# Fitting a nanobody to an XRE family regulator

An arginine projects from a helix of the target, an XRE family transcriptional regulator from Actinomycetota, amid a mix of polar and hydrophobic side chains. The binder facing this site is a nanobody. All structures and binding effects described here are computed estimates, with no experimental test behind them.

Target sequence: MPRTPSSSDSWESFSLHLGSRIQRERVARGLSQERVAYQAGLSRYTYQKLEKGESRPGMPANPTVKTLLAIAQVLDLTLAELLPRDVPDLTAR

Starting nanobody: QVQLQESGGGLVQAGGSLRLSCAASGSTYGAFLMGWYRQAPGKQRELVAAIRDSGSAVYANSVKGRFTISRDNAANTVYLQMNSLKPEDTAVYYCNVDAAGSSGGAEDYWGQGTQVTVSS

Predicted complex (target, then binder):
Amino acid sequence: MPRTPSSSDSWESFSLHLGSRIQRERVARGLSQERVAYQAGLSRYTYQKLEKGESRPGMPANPTVKTLLAIAQVLDLTLAELLPRDVPDLTAR
Amino acid sequence: QVQLQESGGGLVQAGGSLRLSCAASGSTYGAFLMGWYRQAPGKQRELVAAIRDSGSAVYANSVKGRFTISRDNAANTVYLQMNSLKPEDTAVYYCNVDAAGSSGGAEDYWGQGTQVTVSS
Repeated sequence: MPRTPSSSDSWESFSLHLGSRIQRERVARGLSQERVAYQAGLSRYTYQKLEKGESRPGMPANPTVKTLLAIAQVLDLTLAELLPRDVPDLTAR
Repeated sequence: QVQLQESGGGLVQAGGSLRLSCAASGSTYGAFLMGWYRQAPGKQRELVAAIRDSGSAVYANSVKGRFTISRDNAANTVYLQMNSLKPEDTAVYYCNVDAAGSSGGAEDYWGQGTQVTVSS
């Protein structure tokens, strides 16, 4: 794991990695997208977009904390375990 | 666990082309997200391009139209075709792979990096 400045990642990159991590944890548990979406109270379409890191074509996903928490609970993870550790700097200047 | 083999970097004149490759092995499942990041001296690491197992890809605005990312899912390998290279593309390029490892594999995997130098 690189130790150098990971805080420079963009929200687009973070969203892609978040979606990939969600997919990885689902696949590791043998769950379908439909099953996880159902249990998290989401449509299958909305869930699929989250795994792709998109809210719509060309727009990075920005799920609510409530949605992420629901998905984490379905996957038997804490929210901290679900989120990528490399984060963008979102502070205002 | 997951091992990454990067290749394809080097020195090239402006306007030239390079093709980067990164093969991932040791994963229980195939890679879900594969991509390339770059870091120039004194600058922050930035996304160049990433591609999902589905084939969906994203690009940084600075490389759009010049770089093409692709992958071979059977070989668990990602490629970056870099055309119309500019001196501003000079950086260390890192392969990044999100794949399930054995137990305890919770984080992304990073290559050691390959230098790309574009001279005028």

Residues are numbered sequentially along each chain, not by an antibody scheme. Each step modifies the reference, the best design so far, and is compared with it.

## Step 1

Q: What happens when binder Phe32, in CDR1, changes to Met?

A: The substitution is predicted to impair binding and is dropped. Phe32 rests against target Gln23, Arg24 and Val27, whereas the variant cannot be placed reliably. A flexible chain may replace the broad ring poorly.

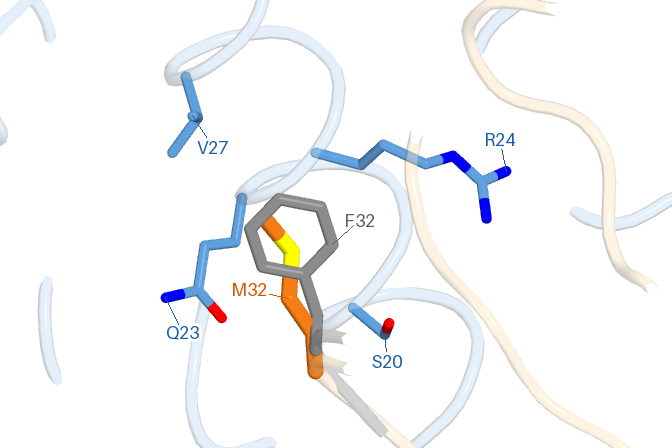
Phe32 to Met, with the old side chain gray, the new one orange, and target Gln23, Arg24 and Val27 blue. Dashes in these pictures mark polar contacts in a single prediction; only those that persist from model to model count as bonds in the text.

## Step 2

Q: How does Gly105 to Arg, in CDR3, fare?

A: The variant is predicted to bind worse, so the reference stays. Gly105 only grazes target Arg24, and with arginine the binding orientation is uncertain. Added bulk or positive charge may be unwelcome there.

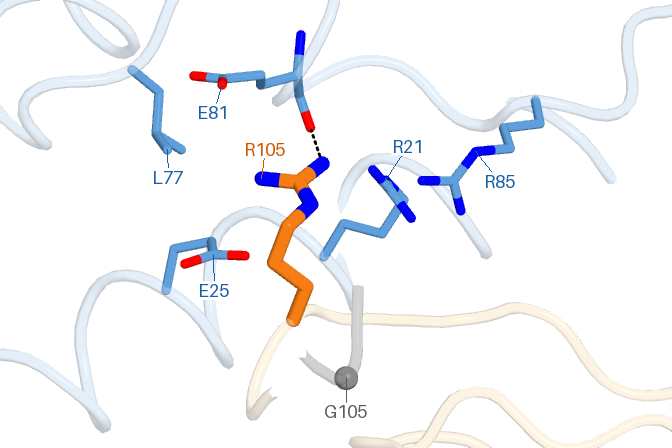
Gly105 to Arg, with target Arg21, Glu25 and Arg85.

## Step 3

Q: What follows from Ser56 to Thr in CDR2, together with Ala100 to Leu in CDR3?

A: The pair is predicted to improve binding and is carried forward. Ser56 has no stable partner, but Thr56 meets target Leu16. Ala100 merely brushes target Arg24, while Leu100 lies against Arg24 and Ala28. The nanobody also shifts, and its Asp108 gains a salt bridge to Arg24. Extra nonpolar contact plausibly helps, though neither substitution can be credited alone.

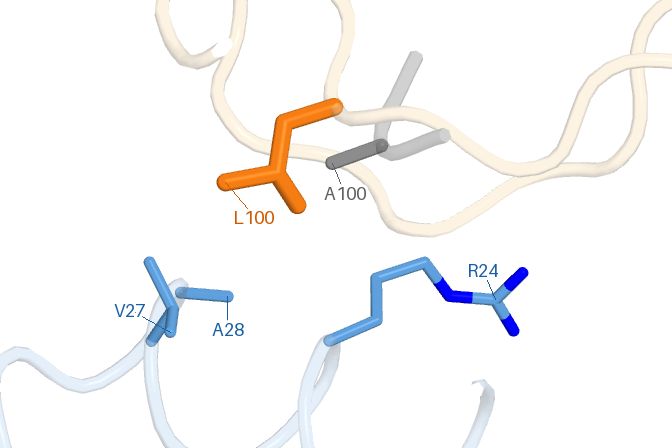
Ala100 to Leu, with target Arg24, Val27 and Ala28.

## Step 4

Q: What does Leu33 to Val do in CDR1?

A: It is predicted to be strongly deleterious and is discarded. Leu33 sits against target Leu16, His17 and Ser20, and the valine variant finds no dependable placement. Branching next to the backbone may fit this spot badly.

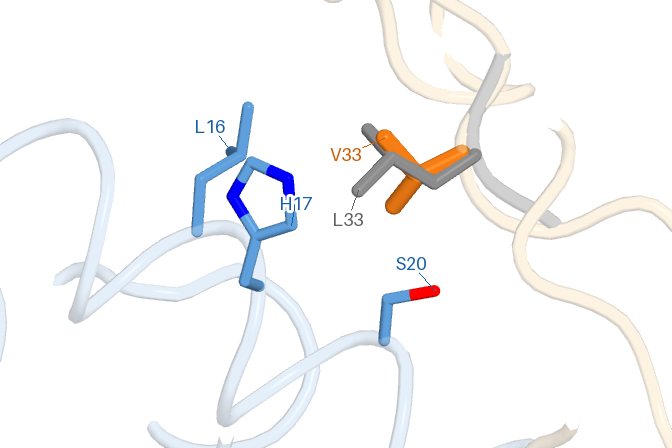
Leu33 to Val, overlaid on the earlier pose, with target Leu16, His17 and Ser20.

## Step 5

Q: How does Arg52 to Asn, in CDR2, compare?

A: It is predicted to boost binding greatly and enters the reference. Arg52 contacts target Leu16 and Ser20, and hydrogen-bonds to Gln23 and the Glu51 backbone. Asn52 keeps Leu16 and bonds to the target's Lys52 backbone instead. Binder Asp53 gains a hydrogen bond to Gln23, while binder Asp98 loses one to Ser20. A compact, neutral amide may let the loop settle more comfortably.

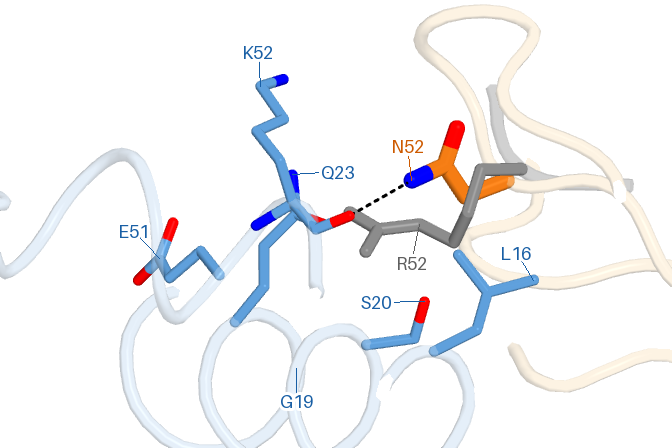
Arg52 to Asn, with target Leu16, Gln23, Glu51 and Lys52.

## Step 6

Q: What is the effect of Val58 to Ile in CDR2?

A: It is predicted to be neutral, and valine stays. Both side chains touch target Glu12, Ser13 and Leu16, so the extra carbon seems to add little.

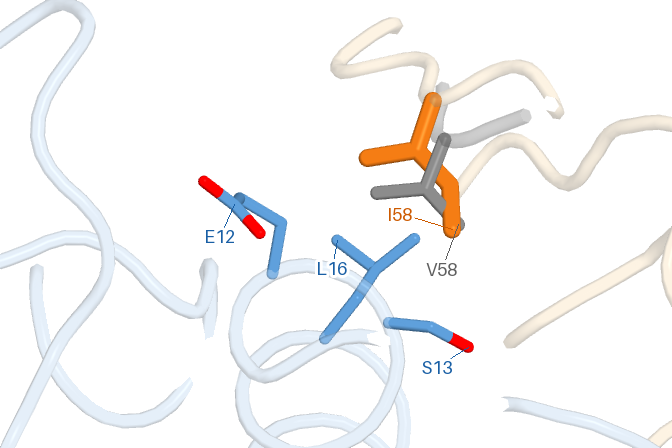
Val58 to Ile, with target Glu12, Ser13 and Leu16.

## Step 7

Q: What comes of Leu100 to Glu in CDR3?

A: It is predicted to diminish binding sharply, so leucine remains. Leu100 leans on target Ala28, but glutamate finds no lasting partner. Binder Ala106 also loses its contact with target Arg24, although binder Thr56 gains a hydrogen bond to target Glu54. A carboxylate probably suits the nonpolar surface at Ala28 poorly.

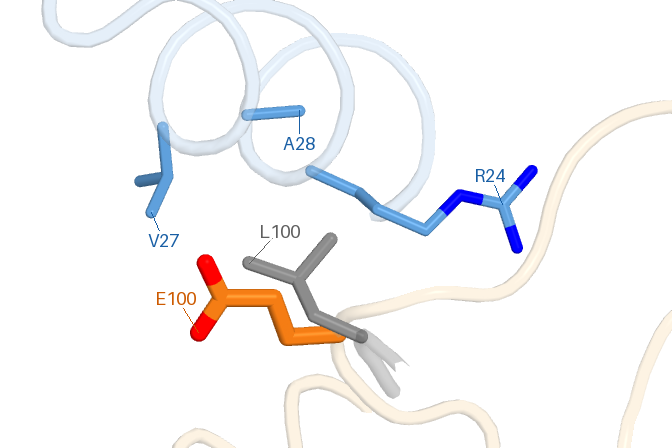
Leu100 to Glu, with target Arg24, Val27 and Ala28.

## Step 8

Q: How does Asp53 to Thr in CDR2 fare alongside Ala106 to Gly and Glu107 to Ala in CDR3?

A: The combination is predicted to be beneficial, and all three are kept. Thr53 preserves the hydrogen bond to target Gln23. Position 106 loosens its contact with target Arg24, which position 107 only skims before and after. Binder Leu47 loses a backbone hydrogen bond to target Ser8. These contacts do not explain the gain.

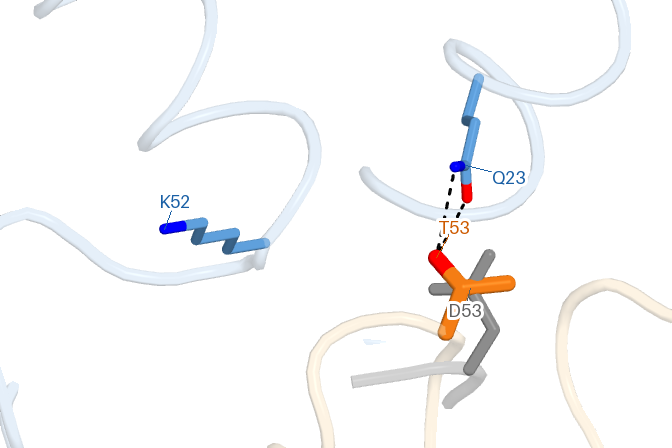
Asp53 to Thr, with target Gln23 and Lys52.

## Step 9

Q: What does Ala99 to Val do in CDR3?

A: This variant is predicted to bind far worse and is set aside. Either residue hardly reaches target Arg24, so the contacts offer no explanation. Valine might disturb the loop's own shape.

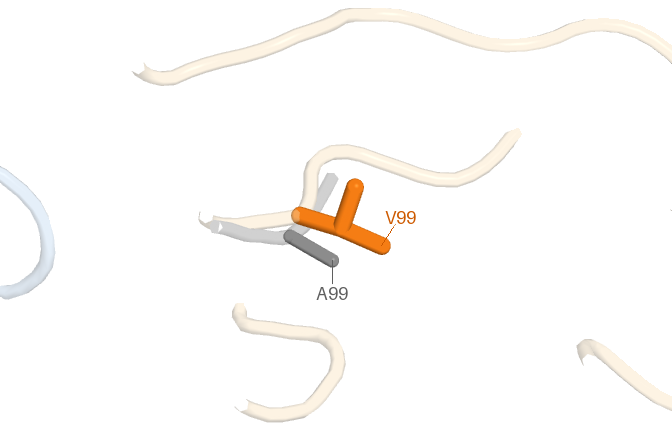
Ala99 to Val, with no target residue near enough to draw.

## Step 10

Q: What happens with Leu100 to Val plus Gly106 to Arg, both in CDR3?

A: Together they are predicted to be neutral, leaving the reference unchanged. Val100 keeps target Arg24 but gives up Ala28. Where glycine only brushes Arg24, Arg106 presses against it and forms a salt bridge with target Glu25, while approaching the like charges of Arg24 and Arg29. Binder Tyr29 gains contact with Ala28, and binder Asp98 a hydrogen bond to target Ser20. Gains and costs may cancel.

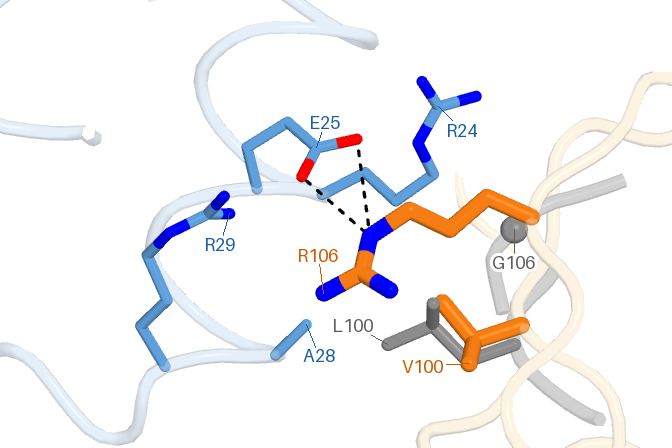
Gly106 to Arg and Leu100 to Val, with target Arg24, Glu25, Ala28 and Arg29.

## Step 11

Q: What results from Asn52 to Glu in CDR2, with Leu100 to Asn and Asp108 to Ser in CDR3?

A: The set is predicted to impair binding severely and is dropped. In the reference, Asn52 engages target Leu16 and the Lys52 backbone, Leu100 covers target Arg24 and Ala28, and Asp108 has no consistent partner. The variant yields no trustworthy complex, and the loss cannot be assigned to one substitution.

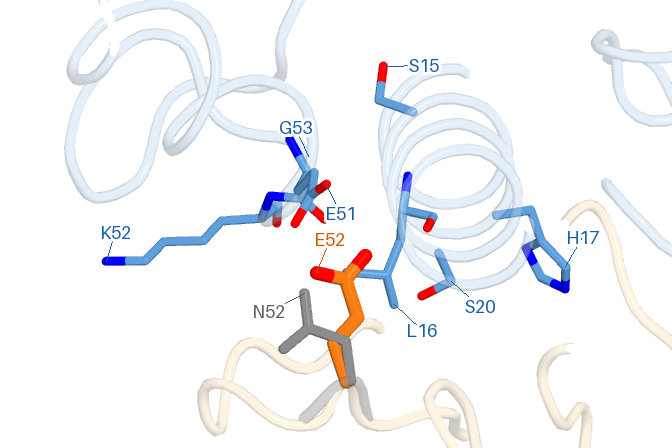
Asn52 to Glu, overlaid on the earlier pose, with target Leu16, Glu51 and Lys52.

## Step 12

Q: How do Phe32 to Gly, Ile51 to Pro and Ala99 to Thr, one in each CDR, fare together?

A: They are predicted to be highly deleterious, and none is kept. Phe32 spans target Gln23, Arg24 and Val27, while binder Ile51 and Ala99 just graze Leu16 and Arg24, respectively. The variant's placement is unresolved. Losing the ring, distorting the loops, or both could be responsible.

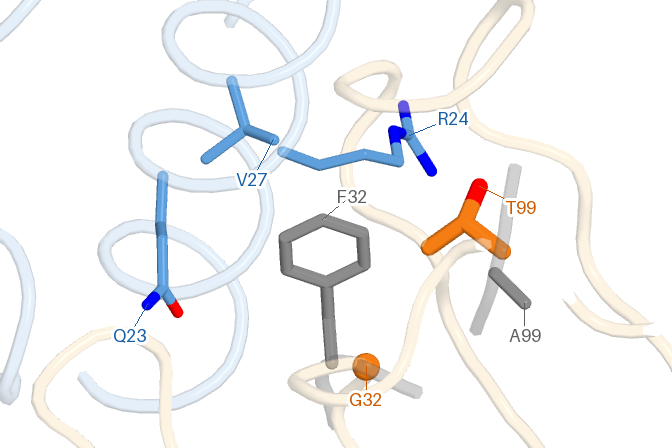
Phe32 to Gly and Ala99 to Thr, overlaid on the earlier pose, with target Gln23, Arg24 and Val27.

## Step 13

Q: What is the effect of Ser54 to Tyr in CDR2?

A: The variant is predicted to bind better and becomes the reference. Serine touches only target Lys52. Tyrosine retains that contact, lies against target Glu51, and hydrogen-bonds to Gln33 and Glu51. Binder Thr56 gains a bond to the Lys52 backbone, while binder Leu33 loses contact with target Ser20. The ring probably carries its hydroxyl to partners beyond serine's reach.

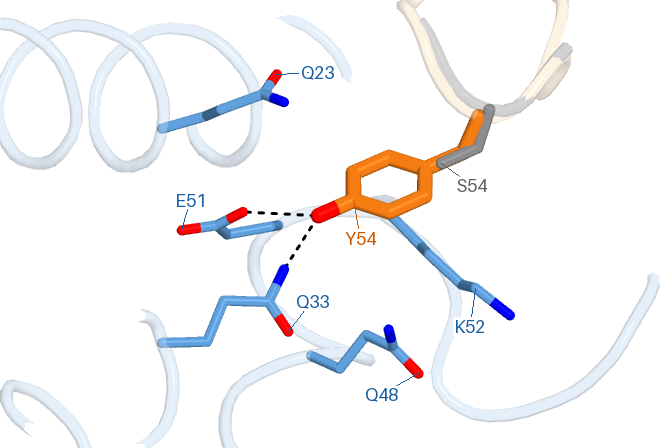
Ser54 to Tyr, with target Gln33, Glu51 and Lys52.

## Step 14

Q: How does Leu33 to Ile, in CDR1, compare?

A: It is predicted to diminish binding, so leucine stays. Isoleucine keeps target Leu16 and His17 and adds Ser20, which also bonds to the backbone of binder Phe32. These contacts do not account for the decline, but isoleucine shares valine's branched beta carbon, which may be the difficulty.

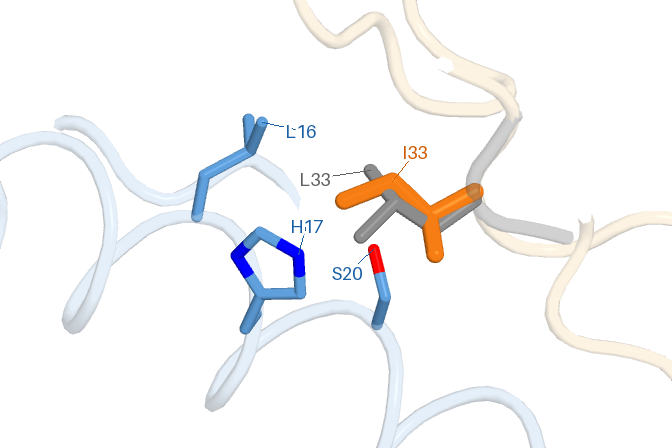
Leu33 to Ile, with target Leu16, His17 and Ser20.

## Step 15

Q: What follows from Leu33 to Thr, Val58 to Asn and Leu100 to Asn, across the three CDRs?

A: The trio is predicted to impair binding greatly and is discarded. Thr33 keeps target His17 and bonds to Ser20 but loses Leu16. Asn58 retains target Ser13 without Glu12 or Leu16, and Asn100 retains target Arg24 without Ala28. Their combined loss of nonpolar contact is a likely cause.

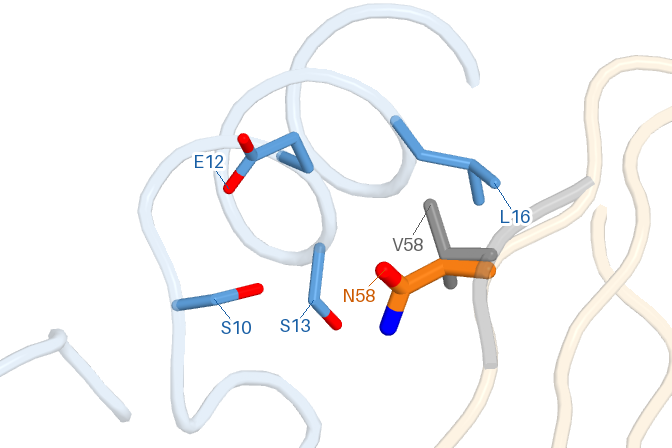
Val58 to Asn, with target Glu12, Ser13 and Leu16.

## Step 16

Q: What does Leu33 to Asn do in CDR1?

A: It is predicted to be neutral, and the reference stands. A hydrogen bond to target His17 replaces leucine's packing against Leu16 and His17. Like leucine, asparagine branches farther from the backbone than valine, isoleucine or threonine, suggesting that shape matters more here than hydrophobicity.

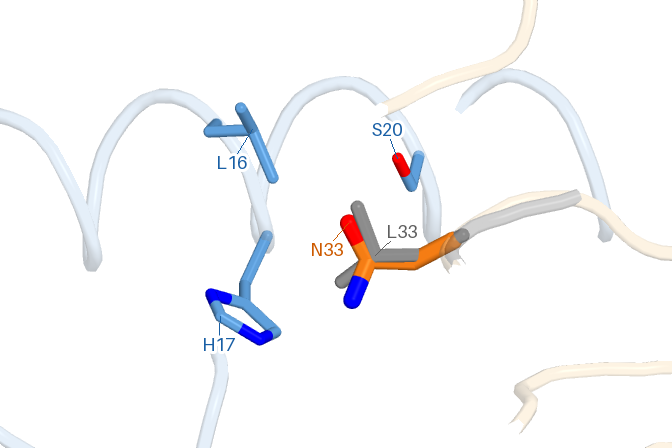
Leu33 to Asn, with target Leu16, His17 and Ser20.

## Step 17

Q: What comes of Asp98 to Ser in CDR3?

A: Binding is predicted to stay about the same, and aspartate is retained. Its packing and salt bridge with target Arg24 give way to a hydrogen bond. Binder Leu33, Tyr37 and Leu100 pick up target Ser20, His17 and Val27, respectively, while binder Tyr29 loses Val27. These adjustments may offset the missing charge pair.

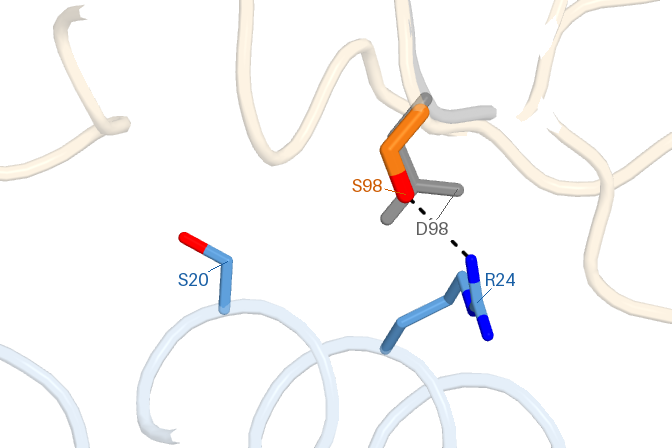
Asp98 to Ser, with target Ser20 and Arg24.

## Step 18

Q: How do Tyr29 to Trp and Phe32 to Gln fare together in CDR1?

A: The variant is predicted to bind much worse and is not kept. Tyr29 rests on target Val27, which tryptophan scarcely reaches. Gln32 keeps target Gln23 and Arg24 but loses Val27, and the nanobody shifts. Uncovering Val27 may explain the loss, though the two substitutions cannot be separated.

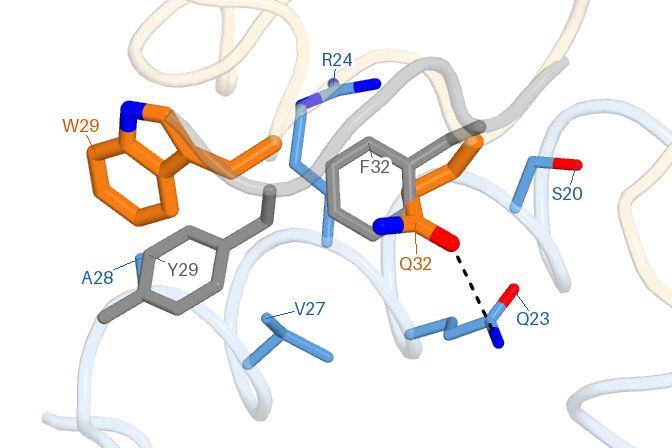
Phe32 to Gln and Tyr29 to Trp, with target Gln23, Arg24, Val27 and Ala28.

## The resulting design

The best design is the reference from step 13, which is predicted to bind far better than the start. It carries Arg52 to Asn, Asp53 to Thr, Ser54 to Tyr, Ser56 to Thr, Ala100 to Leu, Ala106 to Gly and Glu107 to Ala.

Final sequence: QVQLQESGGGLVQAGGSLRLSCAASGSTYGAFLMGWYRQAPGKQRELVAAINTYGTAVYANSVKGRFTISRDNAANTVYLQMNSLKPEDTAVYYCNVDALGSSGGGADYWGQGTQVTVSS

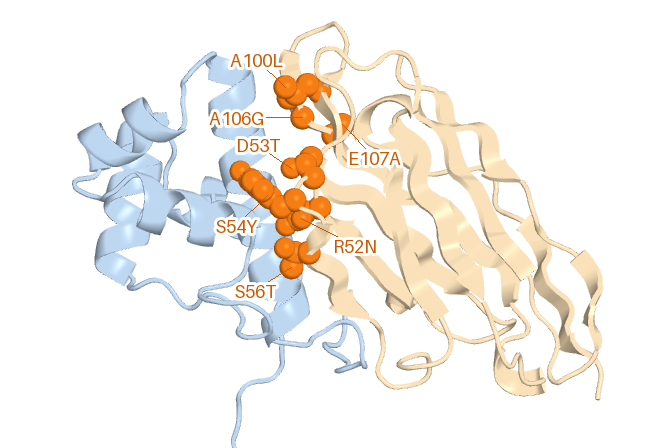
The final complex, with the target pale blue, the binder pale orange, and side chains that differ from the start as orange spheres.

## What this target wants from a binder

Around target Arg24, Val27 and Ala28, the predictions favor aromatic and nonpolar cover from binder Tyr29, Phe32 and Leu100. Binder Asp98 pairs with Arg24, although a hydrogen-bonding serine does about as well.

In CDR2, they favor uncharged hydrogen-bonding groups: compact Asn52 for the target's Lys52 backbone, Thr53 for Gln23, and long-reaching Tyr54 for Gln33 and Glu51. Around target Leu16 and His17, the models support binder Thr56, valine or isoleucine at 58, and leucine or asparagine at 33.

The predictions argue against beta-branched residues at binder positions 33 and 99, removal of the ring at 32, glutamate at 100 and arginine at 105.